User: The target is a spore coat protein from Bacteria, and the chain shown may be only one domain of it. Target sequence: MDPCGNLLHLKAIEGFAEVRDVARRYDDDRGRRYCDIFGTVTGDINITYCYPGVITAWHAHRRQYDEWFVIKGALKVGLALPNGDGTYRWTFVVLSEYDGKVLRIPPGVLHGWRNFTNEVAILMYHISEKYNPDDPDELRFTVDEVGADWSTPVK
The binder is an 87-residue minibinder. Starting design: HHHDDDDDEDLEEYYEKQEKLYQKIWDELDVDRSELFDKFYKEAVKEAKEDGDDDLDDDDIKKLKKKAAQKTLKVMVIEFHKELKKA

Predicted complex (target, then binder):
């Protein structure tokens, strides 16, 4: 029995979200395979085909958490939190089809994505509660009110 | 050496604790949701009438209520994060 580490497979994005490795990954001369990607599934699994250049932001949920996995391509993922004085703080993380990682976004955290590539990206995500069309769990914040800079820095 | 069961249990326990904390904070927010909604709804109706829209149909009312609900929930998210920061 291995000793349990200090959440060895979990990396915090300080105060915003967590990133973990997919539980089982296999690479061989047939391909790259990810198994048990979300572990326990309690709600819906959805797919978004993310068109090149598109930004979709900012959303938050009161009750549900999201788990995000990029099947194809890459996404710049934005995460934001209100400061309480009308301003926001934000951070970005890139998820790609080669990472073998799942991003977990807790309730209350503002999130979005940008497809910064010139190809369609495919995002698969688990939402922890079944979608209820009579009471959708979605809050919207405008791009302007958050003010995050989605551009790629010039080096 | 591959003993993922212990790692999975630690991760699940971490998530369960986080979910319980977040739910507790949401449930215990000191925010009068109905009062905020009424305030924002009255403001939205007043703004619509000042723009010359004297004849508000059912669809107009639904849009104004949706706007008020969104403003109410934004306040709740802000207050949630204030309380989470204390925890």
């Amino acid at each position: 029995m291995d000793p349990c580490g200090n959440l060895l497979h979990l990396k915090a994005i300080e105060g915003f979200a967590e990133v973990r490795d997919v539980a089982r990954r296999y690479d061989d001369d047939r391909g790259r395979r990810y198994c048990d990607i979300f572990g326990t599934v309690t709600g819906d699994i959805n797919i978004t085909y993310c068109y090149p250049g598109v930004i979709t932001a900012w959303h938050a949920h009161r009750r549900q958490y999201d788990e995000w996995f990029v099947i194809k391509g890459a996404l710049k993922v934005g995460l934001a939190l209100p400061n309480g004085d009308g301003t926001y703080r934000w951070t970005f993380v890139v998820l790609s089809e080669y990472d073998g990682k799942v991003l977990r976004i807790p309730p209350g955290v503002l999130h979005g994505w940008r497809n910064f590539t010139n190809e369609v990206a495919i995002l698969m995500y688990h939402i922890s509660e079944k979608y209820n069309p009579d009471d959708p769990d979605e809050l919207r914040f405008t791009v302007d009110e958050v003010g995050a800079d989605w551009s790629t820095p010039v080096k | 050496h591959h003993h993922d069961d212990d790692d999975d249990e630690d991760l699940e326990e971490y998530y369960e604790k986080q979910e319980k904390l977040y739910q507790k904070i949401w449930d215990e927010l000191d925010v009068d949701r109905s009062e905020l909604f009424d305030k924002f709804y009255k403001e939205a109706v007043k703004e619509a009438k000042e723009d010359g829209d004297d004849d508000l149909d059912d669809d107009d009312i639904k849009k104004l209520k949706k706007k008020a609900a969104q403003k109410t929930l934004k306040v709740m998210v802000i207050e949630f994060h204030k309380e989470l920061k204390k925890a």
Where does it sit?

Expert: Two binder helices do most of the work. On the first, Y14 meets the target's L7, L10 and E18, Y15 packs against R104, Y22 against P106 and P107, and W26 lies by R62. On the second, L73 and V77 pack on L139, K74 pairs with E145, and H81 rests by L81, P82 and G108. So the target's surface mixes greasy patches with charges of both signs. The poses and the binding verdicts alike are computed estimates of interface quality, with no experiment behind them.

User: Start with helix 1. Y15 packs against the target's R104. Good or bad for binding: Y15R?

Expert: Bad, by prediction; the starting design remains the running best. The new side chain isn't placed with confidence. A likely reason is charge: arginine brings a positive group to a spot where the target already has R104.

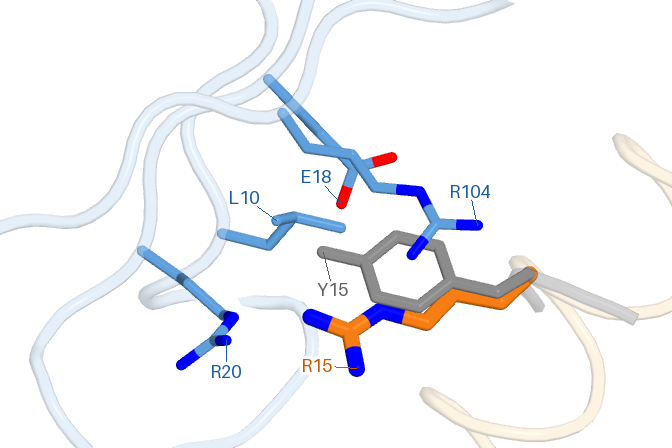
Close-up of Y15R, with the old side chain gray, the new one orange, and the target's L10, E18, R20 and R104 in blue. Only one of the repeated predictions is pictured each time, with dashes for its possible hydrogen bonds; the text counts only contacts that most of the models share.

User: Now two swaps together, L11N and Y15F. L11 packs on the target's L10, and Y15 on R104. Give me a call on the pair: keep, cut, or indifferent?

Expert: Cut; predicted binding worsens. Neither new side chain settles into a reliable position. Asparagine is polar where leucine met a greasy neighbor, and phenylalanine lacks tyrosine's hydroxyl. Either could plausibly hurt, and the pair can't be split.

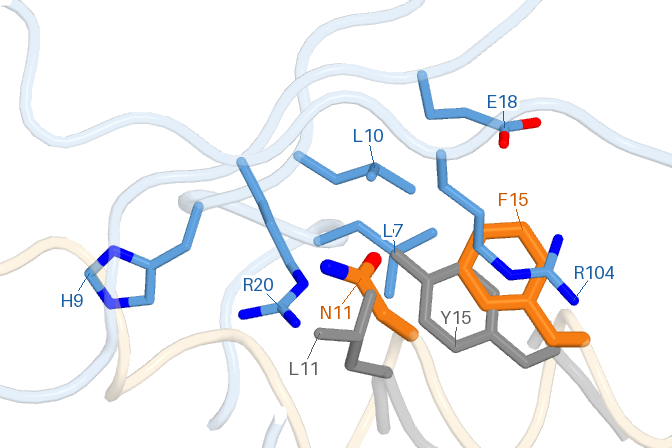
Close-up of Y15F and L11N laid onto the earlier design's pose, with the target's L7, H9, L10, E18, R20 and R104.

User: Next, W26Y with K74Y. W26 packs on the target's R62 and H-bonds to its backbone; K74, on helix 2, packs on F141 and forms a salt bridge with E145. Does this variant weaken or strengthen the association of the binder with the target?

Expert: It weakens it, the model predicts. The contacts of both tyrosines are left unresolved. One probable cost is at K74, since tyrosine has no positive charge to offer E145, but W26Y may share the blame.

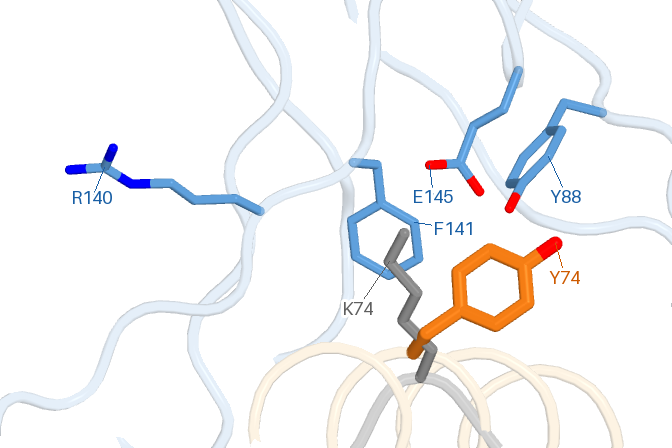
Close-up of K74Y laid onto the earlier design's pose, with the target's Y88, R140, F141 and E145.

User: Take Y15L plus H81R. Y15 is still on R104. H81, near the end of helix 2, packs on the target's L81, P82 and G108 and H-bonds to the backbone of G108. Would the two swaps likely compromise the hold of the binder on the target?

Expert: Yes, the prediction is a weaker hold. The model gives no dependable placement for either residue. Leucine is greasy but lacks tyrosine's aromatic ring and hydroxyl, which may matter beside R104; how much H81R adds is unknown.

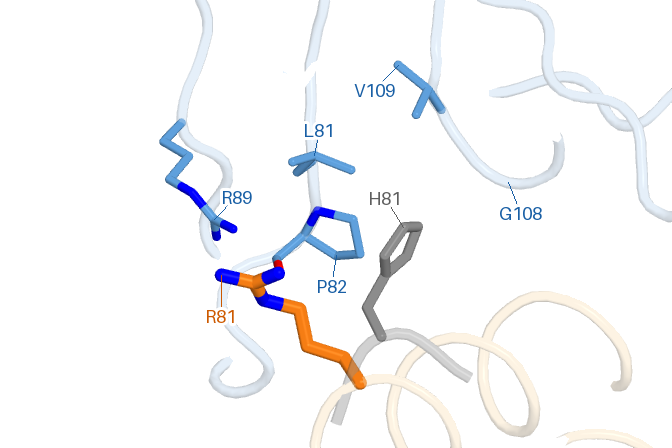
Close-up of H81R laid onto the earlier design's pose, with the target's L81, P82, R89, G108 and V109.

User: What about W26M and H81N? The old residues are the same W26 by R62 and H81 by L81, P82 and G108. For binding to the target, is the variant an upgrade or a downgrade?

Expert: A downgrade, as predicted. Again the new contacts can't be read. Asparagine is smaller than histidine, so it may cover less of the greasy patch, while methionine can't supply the side-chain H-bond W26 made. The two effects aren't separated.

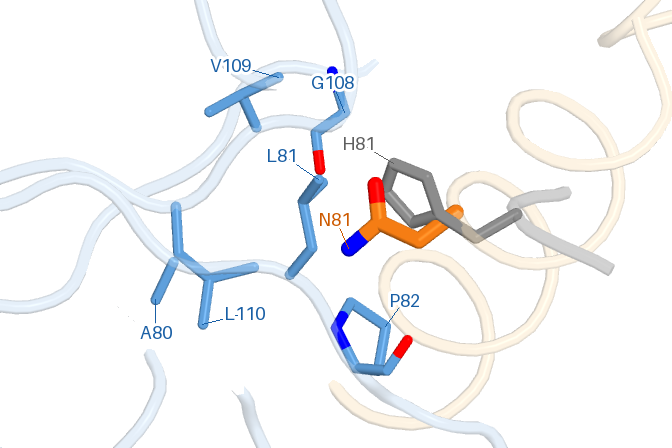
Close-up of H81N laid onto the earlier design's pose, with the target's A80, L81, P82, G108, V109 and L110.

User: Three at once: Q18E, I78V and H81Q. Q18 H-bonds to the target's E18 and R104, I78 packs on P82, and H81 has the contacts you know. Is this binder a worse binder than the running best is?

Expert: No, it is predicted to bind about the same, so the starting design stays the reference. The binder's new E18 forms a salt bridge with R104 but sits near the target's own E18, a like charge. V78 stays on P82. Q81 keeps L81, P82 and the H-bond to the G108 backbone. Probably the gains and losses roughly cancel.

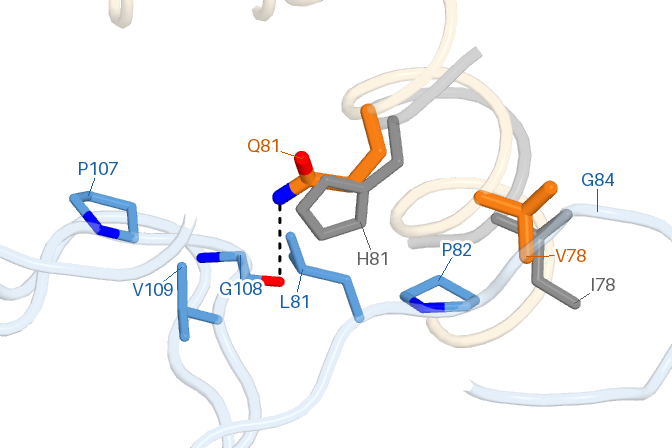
Close-up of H81Q and I78V, with the target's L81, P82, G84, P107, G108 and V109.

User: Back to helix 1 with Y15L and Y22H. Y15 packs on R104, and Y22 on P106 and P107. Good or bad for binding?

Expert: Bad, the model expects. Neither replacement has a trustworthy pose. Histidine is smaller and more polar than tyrosine, perhaps a poorer match for two prolines, but Y15L came along too, so the loss can't be assigned.

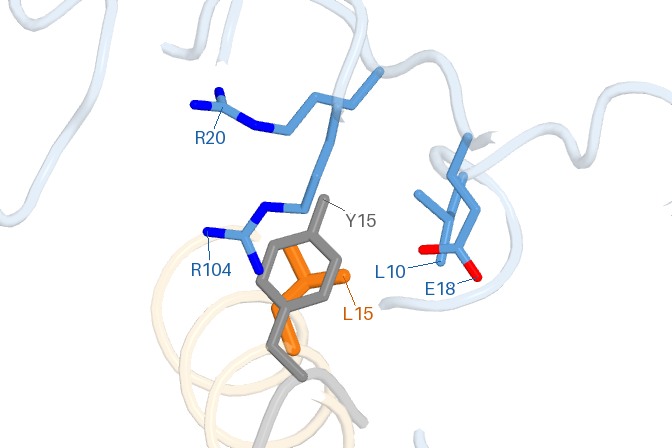
Close-up of Y15L, with the target's L10, E18, R20 and R104.

User: Another set of three: H3R, Y15F and Q18S. H3, in the leading loop, only grazes the target's D2; Y15 packs on R104; Q18 H-bonds to E18 and R104. Keep, cut, or indifferent?

Expert: Cut; binding is predicted to worsen. None of the three new residues is confidently positioned. Serine is much shorter than glutamine, so it may fail to reach both of Q18's partners, though the variant doesn't isolate that.

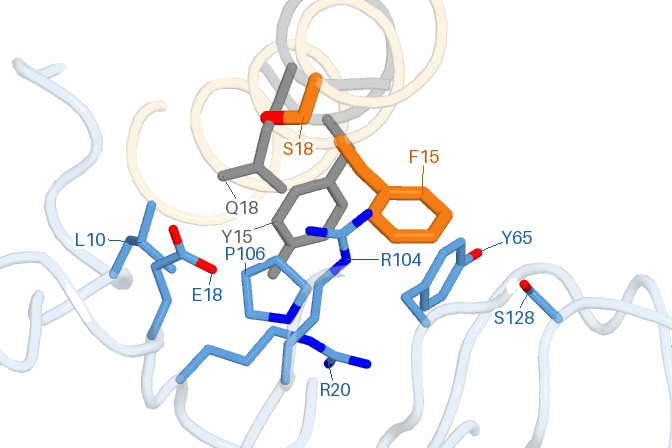
Close-up of Y15F and Q18S laid onto the earlier design's pose, with the target's L10, E18, R20, Y65, R104, P106 and S128.

User: Try Y22F with K74R. Y22 packs on P106 and P107, and K74 touches F141 and pairs with E145. Does that weaken or strengthen the association?

Expert: It weakens it, by prediction. Where the new side chains go is uncertain. Both swaps look conservative: phenylalanine keeps the ring, and arginine keeps the positive charge. The contacts don't explain the result, beyond hinting that keeping those features isn't enough.

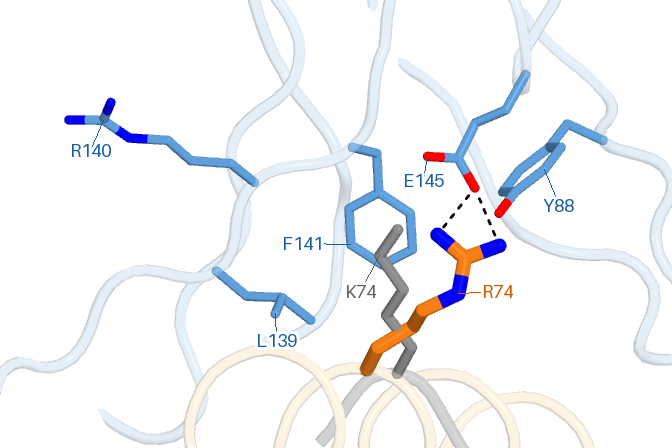
Close-up of K74R, with the target's Y88, L139, R140, F141 and E145.

User: And Q18K with K74Y? Q18 H-bonds to the target's E18 and R104; K74 has its contacts with F141 and E145. Would this likely compromise the hold?

Expert: Yes, the hold is expected to loosen. No firm contacts emerge for either one. Lysine adds a positive charge near R104, and tyrosine gives up the one that faced E145, so both changes may work against the local charges.

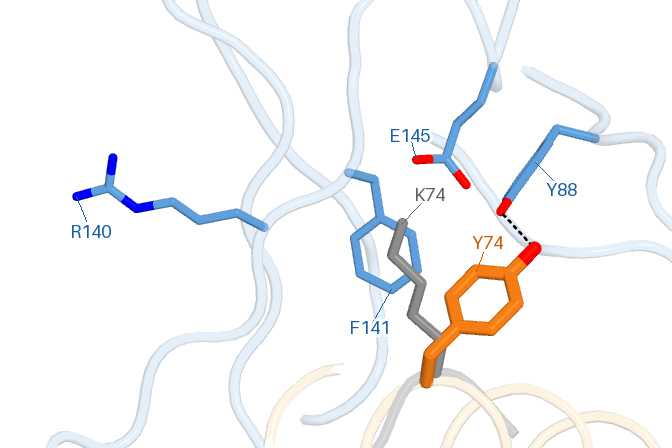
Close-up of K74Y, with the target's Y88, R140, F141 and E145.

User: Y15W and E19T, then. Y15 packs on R104; E19 packs on the target's Y65 and forms a salt bridge with R104. An upgrade or a downgrade?

Expert: A downgrade, the prediction says. The new contacts stay undetermined. Tryptophan is aromatic but bulkier than tyrosine and may fit poorly; threonine drops E19's charge. Which matters more can't be told.

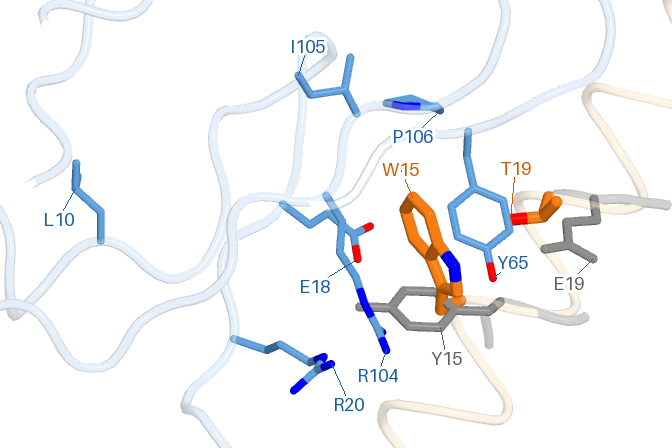
Close-up of Y15W and E19T, with the target's L10, E18, R20, Y65, R104, I105 and P106.

User: A single swap in the leading loop: D7E. D7 packs on the target's H9 and H-bonds to it. Is the result a worse binder than the running best?

Expert: No, it is predicted to bind about the same, and the starting design is still the one to beat. The model can't say what E7 touches. Glutamate has the same charge and is only slightly longer, which may be why little changes.

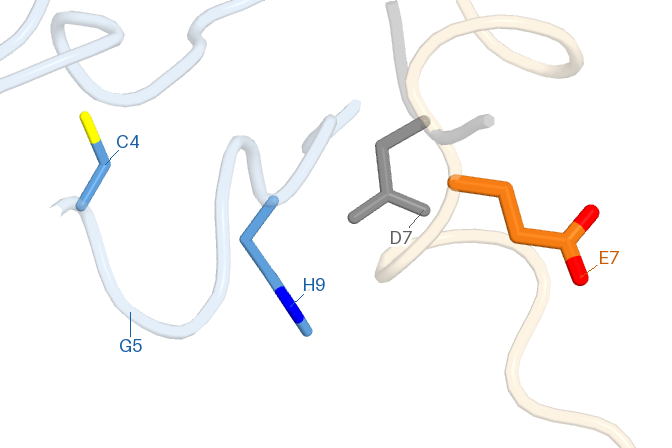
Close-up of D7E, with the target's C4, G5 and H9.

User: Now E19K and Q23D. E19 touches Y65 and pairs with R104; Q23 has no steady contact with the target. Good or bad for binding?

Expert: Good, in the model's estimate, and this variant becomes the running best. K19 gives up the old contacts for a salt bridge with the target's E129. D23 forms a salt bridge with R63 and a backbone H-bond to it. Nearby, W26 now packs on R63 and D27 pairs with it. The likely theme is opposite charges meeting, though the two swaps share the credit.

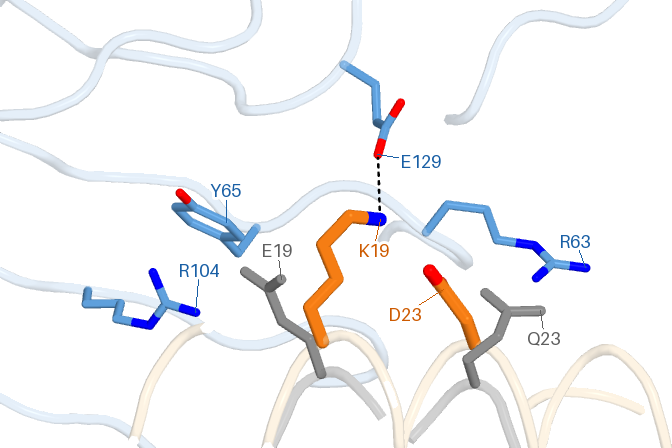
Close-up of E19K and Q23D, with the target's R63, Y65, R104 and E129.

User: On that design, D10T and W26N. D10, in the loop, just grazes the target's L7; W26 packs on R62 and R63 and H-bonds to the backbone of R62. Keep, cut, or indifferent?

Expert: Keep; predicted binding improves, and both swaps carry forward. T10 has no steady contact. N26 loses the packing but retains the H-bond to the R62 backbone, perhaps because its side chain is polar. Elsewhere L11 now packs on the target's R20, Y15 H-bonds to R20, and R33 pairs with D135, while V77 loses F141. The credit isn't separable.

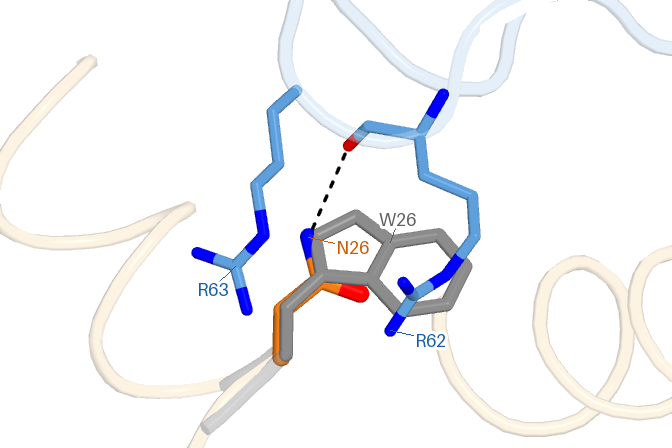
Close-up of W26N, with the target's R62 and R63.

User: One swap on helix 2: V77L. V77 packs on the target's L139. Does it weaken or strengthen the association?

Expert: It strengthens it, by prediction, and L77 joins the running best. The new residue packs on G108, L139 and F141, and I78 picks up G84. Y15 loses its H-bond to R20, and M76 its contact with R62. Leucine is larger than valine and just as greasy, which probably suits this patch. Here the swap stands alone, so the gain is its own.

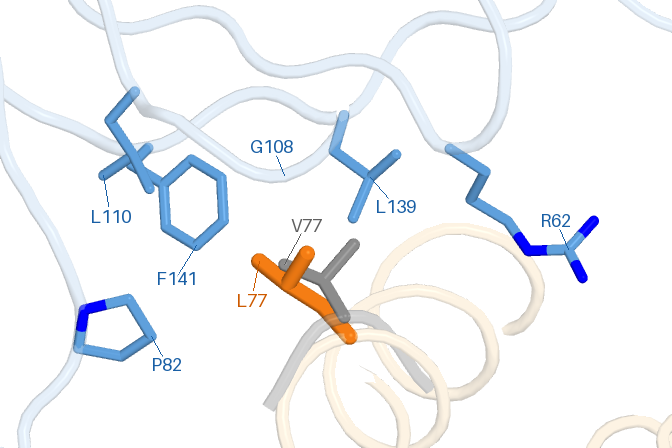
Close-up of V77L, with the target's R62, P82, G108, L110, L139 and F141.

User: Three more on top: L11M, V31E and D51N. L11 packs on the target's L10 and R20; V31 and D51 have no steady contact. Would they likely compromise the hold?

Expert: Unlikely; the hold is predicted to tighten, and all three carry forward. M11 keeps R20, loses L10 and gains a backbone-to-backbone H-bond with N6. E31 and N51 still touch nothing steadily. Y15 now packs on the target's Y65 and H-bonds to E67, N26 adds a backbone H-bond to R62, and Y22 loses P106. The contacts don't show which swap drives the gain.

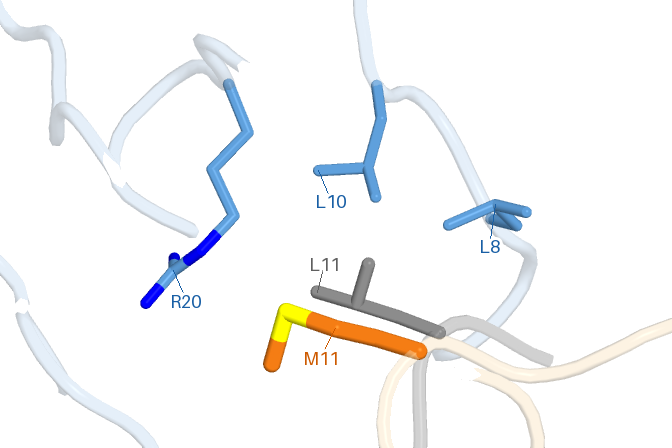
Close-up of L11M, with the target's L8, L10 and R20.

User: And I78V with H81L on this design? I78 packs on P82 and G84; H81 packs on P82 and G108 and H-bonds to the G108 backbone. An upgrade or a downgrade?

Expert: A downgrade, the model predicts, so neither is adopted. V78 keeps P82 but loses G84. L81 packs on the target's L81 and P82, without the H-bond to G108, which a leucine side chain cannot make. N26 gains R63, but Y15 loses Y65 and E67. The missing H-bond is a plausible cause, not an isolated one.

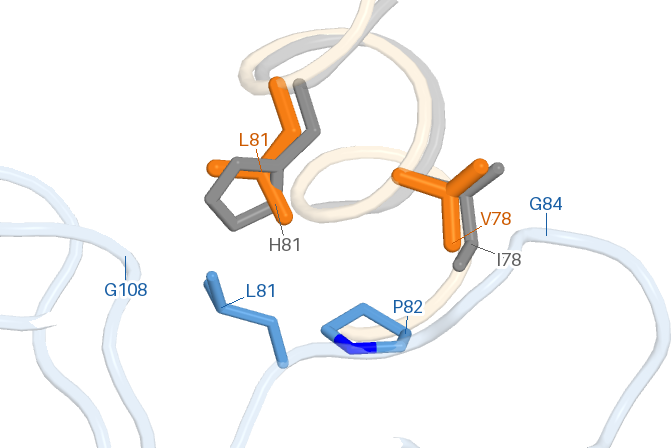
Close-up of H81L and I78V, with the target's L81, P82, G84 and G108.

User: Which design comes out on top overall?

Expert: The one carrying D10T, L11M, E19K, Q23D, W26N, V31E, D51N and V77L. It is predicted to be far better than the start, with a confidently modelled interface. Final design: HHHDDDDDETMEEYYEKQKKLYDKINDELDEDRSELFDKFYKEAVKEAKENGDDDLDDDDIKKLKKKAAQKTLKVMLIEFHKELKKA

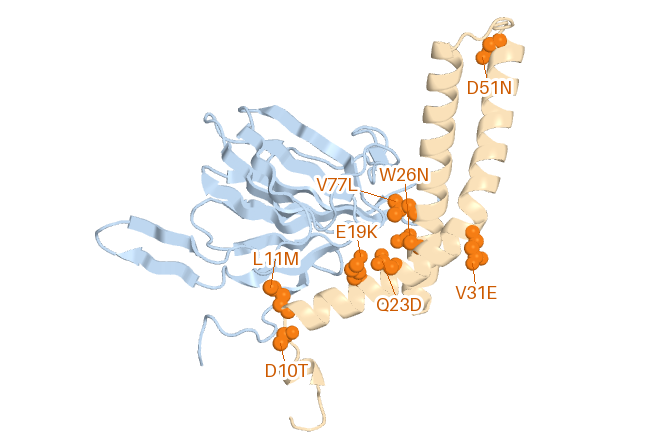
The whole final complex, with the target pale blue, the binder pale orange, and the side chains that differ from the start as orange spheres.

User: So what does this target want from a binder?

Expert: The predictions favor matching each patch with its own chemistry. Around the target's R62 and R63, they favor acids: D23, D27 and D30 all form salt bridges there in the final model. K19 and R33 answer E129 and D135 in the same way. At 26, a small polar asparagine does well in company, while tyrosine and methionine appear only in losing pairs.

Position 15 looks the most demanding. Arginine fails there alone, and phenylalanine, leucine and tryptophan each fail alongside other swaps, so tyrosine is the safe choice. Y22 also seems worth keeping by the prolines, though histidine and phenylalanine were tried only in pairs. At 18, glutamine is safe and glutamate tolerated in a neutral set; serine and lysine sit in losing ones.

On helix 2, the greasy patch around L139 and F141 favors leucine at 77, the clearest single gain. Lysine at 74 touches F141 and pairs with E145; tyrosine and arginine there come only in losing pairs. Position 81 favors a side chain that can both pack by P82 and H-bond to the G108 backbone: histidine does, and glutamine does so in a neutral set, while arginine, asparagine and leucine all fall in losing pairs.

What to avoid, then, is positive charge at 15, and, more tentatively, losing the lysine at 74 or the H-bond at 81.